Q: The target is bacterial large ribosomal subunit protein bL21: MYAIIESGGMQFRVEPGLKLNVPRIQAEEGDPVKLDRVMLVADGEKVSVGNPLVEGASVDAQVVEHGRGSKITVYKRKKRKGYEKTIGHRQDYTRIEIKSINT

The starting minibinder is: QYYYYEEDDKKFVDYIAKEVEKNGGSMTAKEIKRLAKKFYDKNKGFSEEKLKAIINLFDLASEDGNMKFTVQQVKTIFYAGITTAEQQANQ

A model of the two together, with the target as the first chain:
Amino acid sequence: MYAIIESGGMQFRVEPGLKLNVPRIQAEEGDPVKLDRVMLVADGEKVSVGNPLVEGASVDAQVVEHGRGSKITVYKRKKRKGYEKTIGHRQDYTRIEIKSINT
Amino acid sequence: QYYYYEEDDKKFVDYIAKEVEKNGGSMTAKEIKRLAKKFYDKNKGFSEEKLKAIINLFDLASEDGNMKFTVQQVKTIFYAGITTAEQQANQ
Repeated sequence: MYAIIESGGMQFRVEPGLKLNVPRIQAEEGDPVKLDRVMLVADGEKVSVGNPLVEGASVDAQVVEHGRGSKITVYKRKKRKGYEKTIGHRQDYTRIEIKSINT
Repeated sequence: QYYYYEEDDKKFVDYIAKEVEKNGGSMTAKEIKRLAKKFYDKNKGFSEEKLKAIINLFDLASEDGNMKFTVQQVKTIFYAGITTAEQQANQ
């Protein structure tokens, strides 16, 4: 069983027990977090597709830690021929552990 | 562990979404799978694993292939399949 969630404008495939980094969530280490933007739920036999969200679905997680990513997602944008600067973006993240998918 | 959509993945999803819009804003799973396979046939550099994951999701979402999906639902399924294939490849 897995779900597709949206957090911080990004989509993530999650399953119970998974630890993953998501864009910074305003919570303390050890705090429970409810992820309520569930786009899709797959239970091995059926897929429920949200429009845009799956009704009644949520994901319970726990904050493991906060950090700042050394993986800089660089959006290189050349607006006009004179734009020469690559803008590096430092991404703050929250590491969460997925506890359960509620449907 | 962040997953960023590649430019080719965005082109694929945008192409399918535009076709769904042209067809009145929704299409059946059968029709969408046909479009996805047609795109893949014309773009053999695209990942077969991503295509298979997308097709499988449509199969599980609509057993007879006749359920209709909106533009938003199609985007959700496509990105779900892409994410699934990428996470499995990285494990």

A: All structures and outcomes here are computed predictions, not assay results.

Q: The first candidate carries Gln1Met, Ala61Thr and Ala80Met. Gln1 grazes target Phe12 and Asn21, Ala61 meets target Val47, and Ala80 target Ile4. Favourable or unfavourable?

A: Unfavourable, as predicted. The binder docks differently: Met80 lies against target Met39, Val49, Gly50 and Pro52, and Thr61 makes a backbone hydrogen bond with target Tyr2. The larger side chains may not fit the original arrangement.

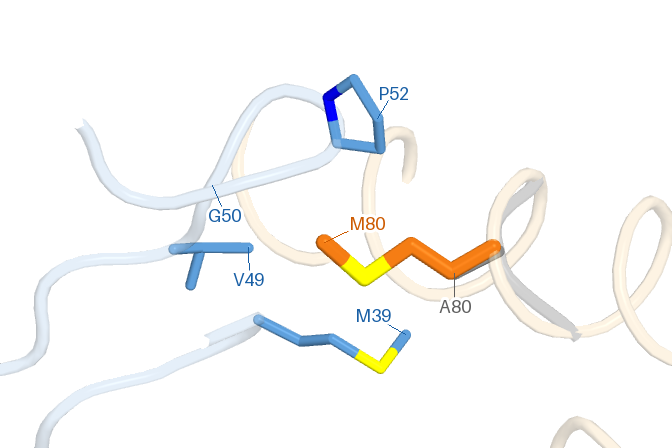
Ala80Met near target Met39, Val49, Gly50 and Pro52, with the old side chain gray, the new orange and the target blue. Each close-up shows one of several predicted models, with close polar atoms joined by dashes; a bond that most other predictions lack is treated as absent in the text.

Q: Does Gln1Met with Tyr2Leu improve or spoil binding? Binder Tyr2 rests on target Met10.

A: Seemingly neither, in the model. The pose shifts, Leu2 keeps that contact and Met1 brushes target Gly9, so the ring appears dispensable.

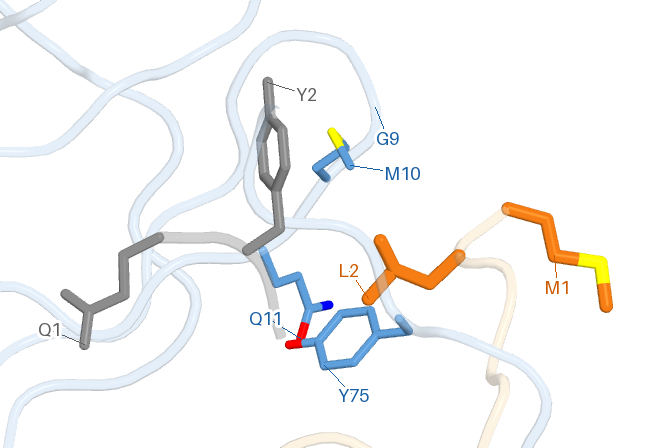
Tyr2Leu and Gln1Met near target Gly9, Met10 and Gln11.

Q: How would Tyr2Gln with Thr83Met fare? Besides that Met10 contact, this affects Thr83, which meets target Arg13 from helix 4.

A: Likely far better, and this becomes the parent. In a shifted pose, Gln2 grazes target Ile72 and Met83 lies against Arg13, which binder Gln87 leaves. Methionine may better cover arginine's hydrocarbon stem, though either edit could be responsible.

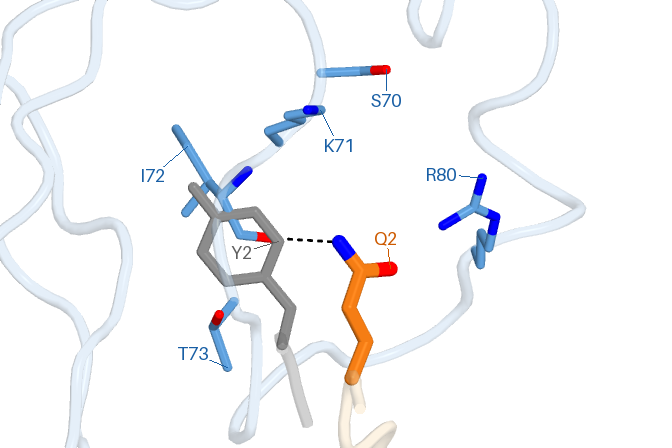
Tyr2Gln near target Lys71, Ile72 and Thr73.

Q: What's the verdict on Gln2Tyr, Gln73Val and Ala80Met? Gln2 skims target Ile72, Gln73 meets target Val49 and Asn51, and Ala80 target Ile4.

A: Much weaker predicted binding. No reliable pose emerges, so contacts cannot explain it.

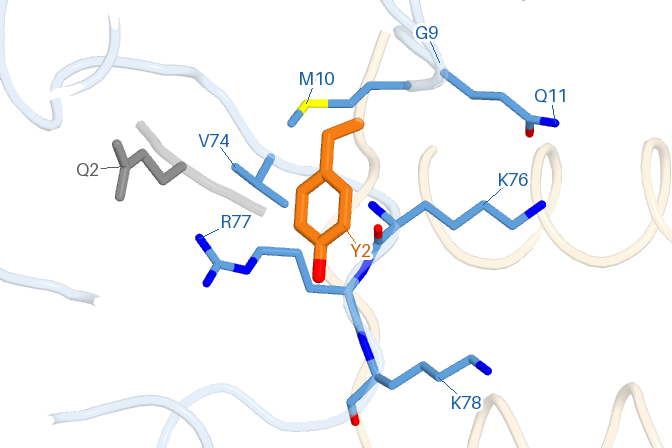
Gln2Tyr, laid onto the parent's pose, near target Gly9, Met10 and Gln11.

Q: Are Leu57Ile and Thr76Trp favourable? Leu57 brushes target Tyr2 and Val47; Thr76 sits against target Met39 and Leu40.

A: Strongly unfavourable, by prediction. Ile57 meets Val47, but Trp76 trades Leu40 for target Gln11, and binder Thr84 loses its hydrogen bond to target Tyr2. The bulky ring plausibly displaces helix 4.

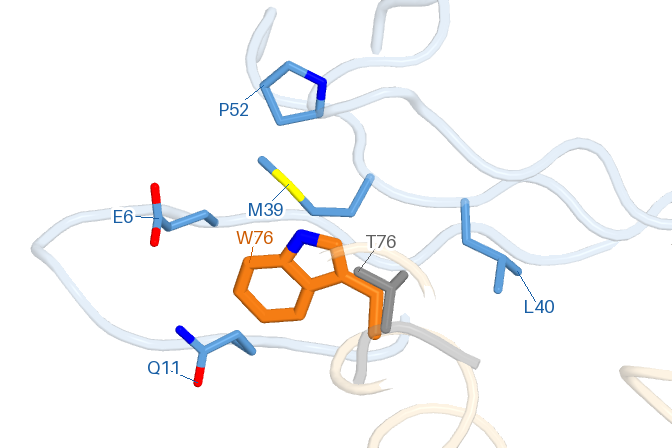
Thr76Trp near target Gln11, Met39 and Leu40.

Q: Do Glu7Tyr, Lys10Ala and Gln73Met help or hurt? Only Gln73 has steady contacts, with target Val49 and Asn51.

A: Neither, it seems from the model. Met73 keeps both partners in a shifted pose, suggesting the amide is unnecessary, and the helix 1 edits make no lasting contact.

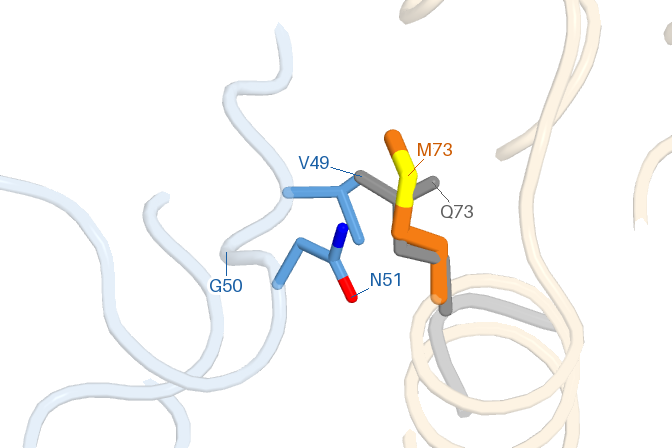
Gln73Met near target Val49, Gly50 and Asn51.

Q: Were the binder to carry Gln2Tyr, Thr76Arg and Gly81Ala, how would it compare? Gln2 grazes target Ile72, Thr76 meets target Met39 and Leu40, and Gly81 has no steady partner.

A: Likely far worse than the parent. Arg76 moves to target Val49 and Asn51, hydrogen-bonding to the Val49 backbone, while the other two find no partner. Leaving the hydrophobic patch may cost more than the bond repays.

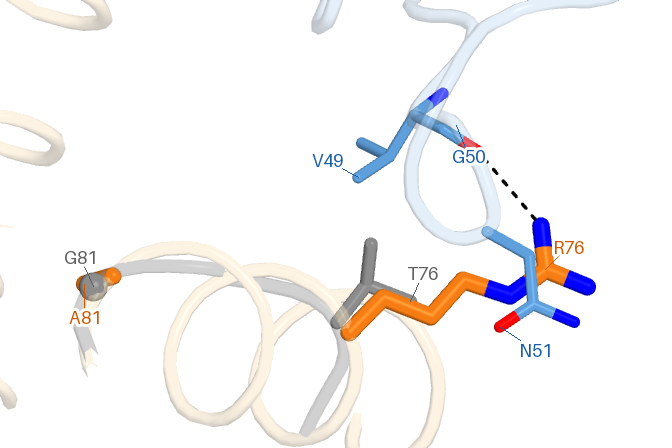
Thr76Arg and Gly81Ala, with target Val49, Gly50 and Asn51.

Q: And the verdict on Leu60Gln, Thr76Val and Thr84Trp? Leu60 lies along target Glu45, Lys46 and Val47, bonding backbone to backbone with Val47. Thr76 meets target Met39 and Leu40, and Thr84 hydrogen-bonds to target Tyr2 and Arg13.

A: Much weaker binding is expected. Val76 keeps its partners and adds target Val49, but Gln60 loses Lys46 and the backbone bond. Trp84 forfeits both hydrogen bonds, and binder Met83 leaves Arg13. Those losses probably matter.

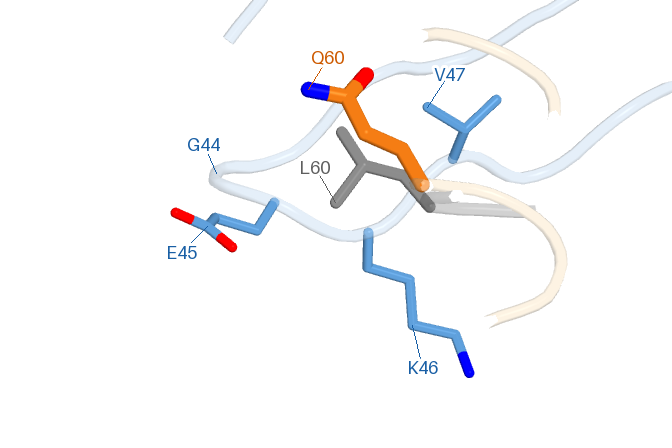
Leu60Gln near target Glu45, Lys46 and Val47.

Q: Are Leu60Lys, Glu63Lys and Tyr79Thr favourable or unfavourable? Leu60 lies along that same stretch, Glu63 has no steady partner, and Tyr79 brushes target Gln11.

A: Favourable in the prediction, making this the parent. Lys60 hydrogen-bonds to the target's Gly44 backbone while touching Glu45 and Val47, and Lys63 bonds to the Glu45 backbone. Thr79 still brushes Gln11. As the pose shifts, binder Leu57 settles on Val47 and Ala80 on target Leu40. Positive charge plausibly suits this acidic loop, though no edit is isolated.

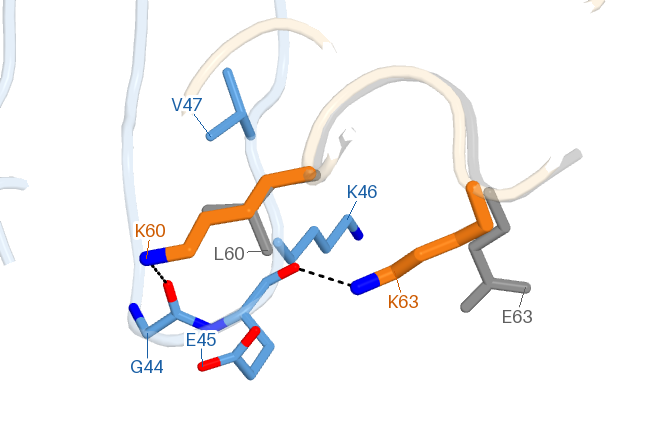
Leu60Lys and Glu63Lys near target Gly44, Glu45 and Val47.

Q: Do Glu31Asn, Met83Thr and Gln87Glu improve or spoil binding? Glu31 has no steady partner. Met83 now covers target Gln11, Phe12 and Arg13, and Gln87 hydrogen-bonds to target Arg13 and Glu15.

A: They tend to spoil it, in the model. Thr83 and Glu87 only rest against Arg13, and new bonds from binder Thr76 and Thr79 to Gln11 apparently don't compensate. Threonine covers less surface, and Glu15 may repel glutamate.

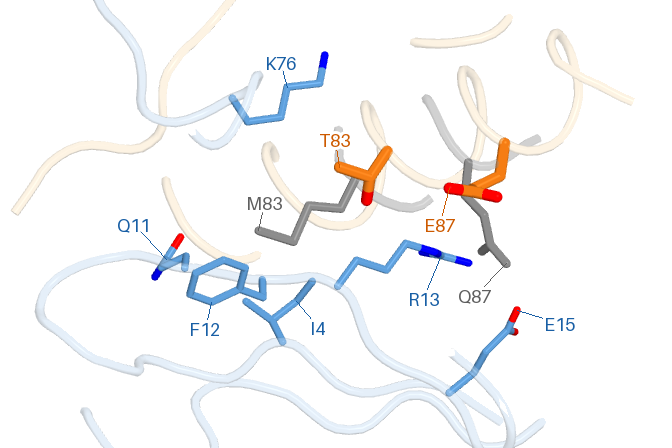
Met83Thr and Gln87Glu near target Gln11, Phe12, Arg13 and Glu15.

Q: How would Ala61Ser, Thr76Met and Ala80Ile fare? Ala61 meets target Val47, Thr76 target Met39 and Leu40, and Ala80 target Ile4 and Leu40.

A: Likely far worse. Ser61 only skims Val47 and target Val49, Met76 loses Leu40, and Ile80 adds target Tyr2. Binder Met83 and Thr84 each lose a contact, suggesting that extra bulk disturbs helix 4.

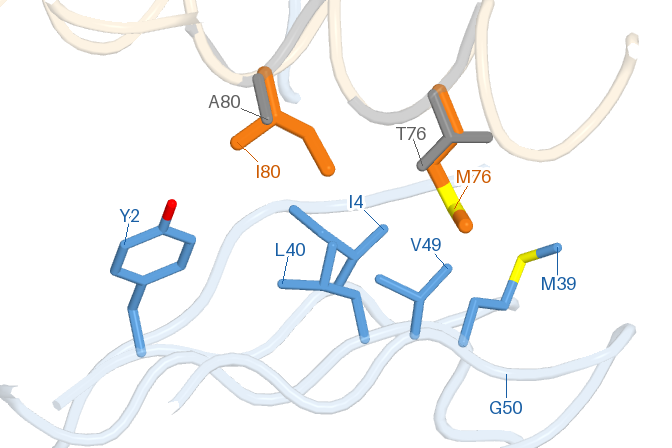
Thr76Met and Ala80Ile near target Tyr2, Ile4, Met39 and Leu40.

Q: What's the verdict on Ala61Phe and Phe69Trp? They touch target Val47 and Val49, respectively.

A: Much weaker predicted binding. Phe61 reaches target Leu40 and both valines, and Trp69 keeps Val49, but binder Leu57 and Lys60 lose Val47. The larger rings may crowd out their neighbours.

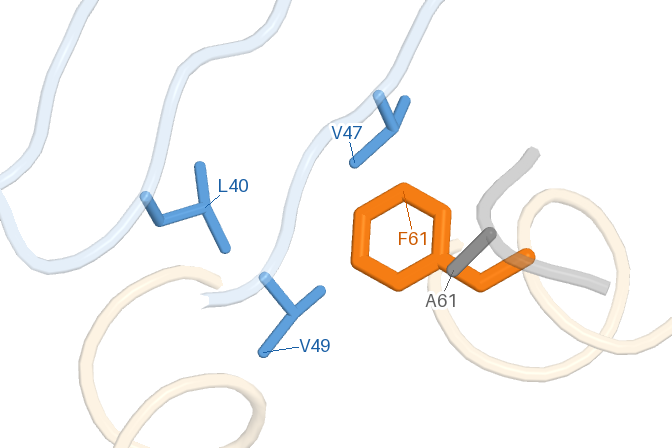
Ala61Phe near target Leu40, Val47 and Val49.

Q: Are Lys44Pro and Met83Val favourable? Lys44, in a loop, has no steady partner; Met83 spans target Gln11 to Arg13.

A: Strongly unfavourable, as modelled. Val83 hardly reaches Arg13, and binder Thr84 loses its bond there. Valine is probably too short, though proline could also distort the binder.

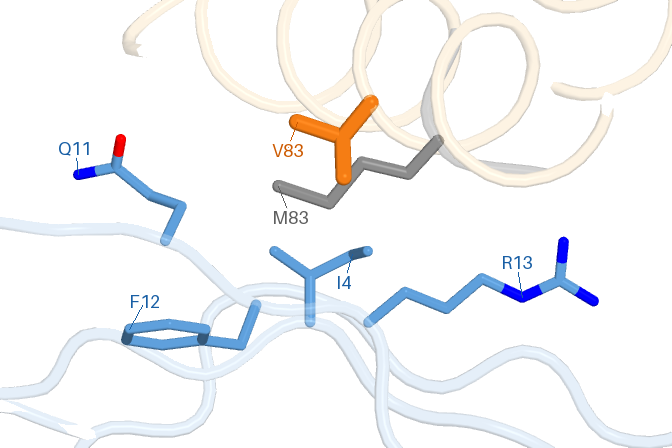
Met83Val near target Gln11, Phe12 and Arg13.

Q: Do Thr76Ser, Thr79Val and Met83Lys help or hurt? Thr76 meets target Met39 and Leu40, Thr79 brushes target Gln11, and Met83 spans Gln11 to Arg13.

A: They are predicted to hurt badly. Val79 gains target Ile4, but Ser76 only skims its partners and Lys83 keeps just Arg13. A missing methyl group and adjacent positive charges are plausible causes.

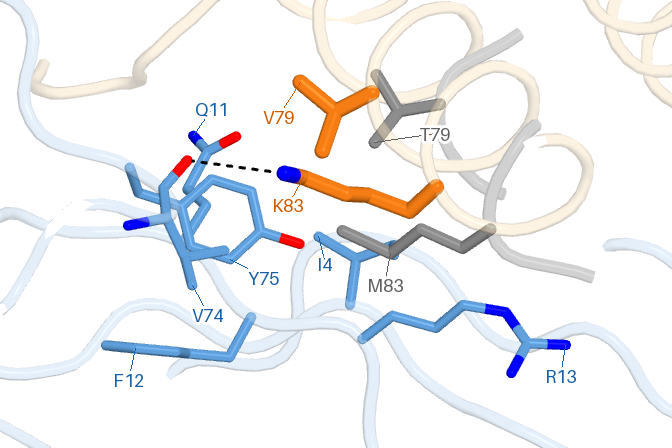
Met83Lys and Thr79Val near target Ile4, Gln11, Phe12 and Arg13.

Q: How would Ala61Met with Met83Tyr compare? Ala61 meets target Val47, and Met83 that same target strand.

A: Likely on par with the parent. Met61 adds target Val49, and Tyr83 covers target Phe12 and Arg13. Binder Lys63 loses its hydrogen bond, so that bond may be dispensable.

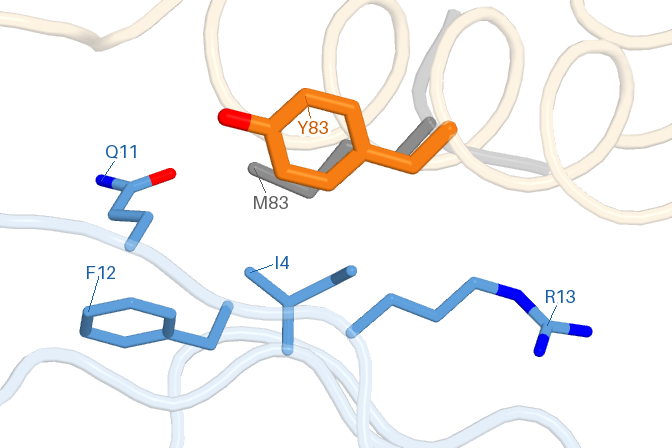
Met83Tyr near target Gln11, Phe12 and Arg13.

Q: What's the verdict on Gln72Met, Gln73His and Ala80Ser? Gln72 grazes target Pro52, Gln73 meets target Val49 and Asn51, and Ala80 target Ile4 and Leu40.

A: Weaker predicted binding. Met72 rests on Asn51 and Pro52, His73 and Ser80 keep their partners, and Ser80 hydrogen-bonds to target Tyr2. Although Lys63 loses its bond, the contacts don't readily explain the decline.

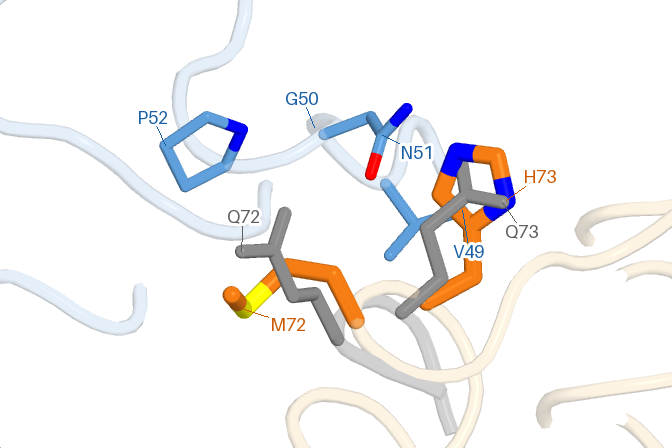
Gln73His and Gln72Met near target Val49, Asn51 and Pro52.

Q: Are Gln2Val, Tyr4Trp and Ala61Trp favourable? Gln2 now rests on target Met10, Tyr4 has no steady partner, and Ala61 meets target Val47.

A: Strongly unfavourable, by prediction. Val2 moves to target Ile72, whose backbone bonds with Trp4. Trp61 bonds to the Val47 backbone and touches target Val47 to Val49, but binder Leu57 loses Val47, again suggesting crowding.

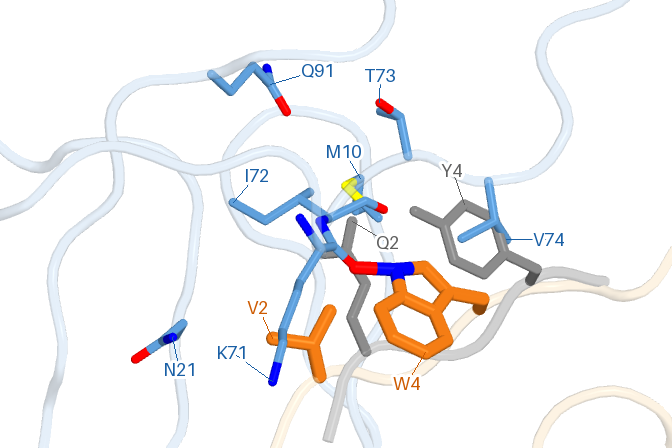
Gln2Val and Tyr4Trp near target Met10 and Ile72.

Q: Which design comes out best?

A: The parent carrying Tyr2Gln, Thr83Met, Leu60Lys, Glu63Lys and Tyr79Thr, predicted to bind far better than the start, with a confidently modelled interface: QQYYYEEDDKKFVDYIAKEVEKNGGSMTAKEIKRLAKKFYDKNKGFSEEKLKAIINLFDKASKDGNMKFTVQQVKTIFTAGIMTAEQQANQ

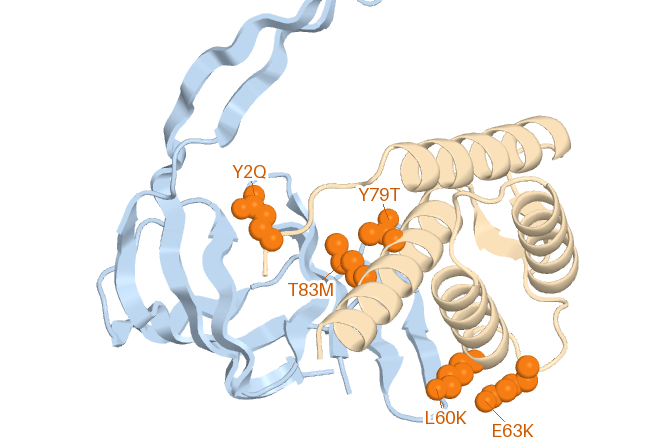
The final complex, with the target pale blue, the binder pale orange and the changed side chains as orange spheres.

Q: What does this target want from a binder?

A: The predictions favour helix 4 lying closely along the target's strands, with compact Thr76 and Ala80 against target Met39, Leu40 and Ile4. Binder position 83 suits a large, uncharged side chain over target Phe12 and Arg13: methionine, or perhaps tyrosine. Beside it, Thr84 and Gln87 supply hydrogen bonds to target Tyr2, Arg13 and Glu15.

Binder Leu57, Ala61, Phe69, Gln73 and Ile77 cover target Val47 and Val49, with flexible methionine apparently tolerated at 61 and 73. Lysines at 60 and 63 suit the target's Gly44 and Glu45 loop.

The predictions argue against replacing binder Thr76 or Ala80, putting rings at 61, or using short or positive side chains at 83. Because the edits come in groups, these preferences remain inferences.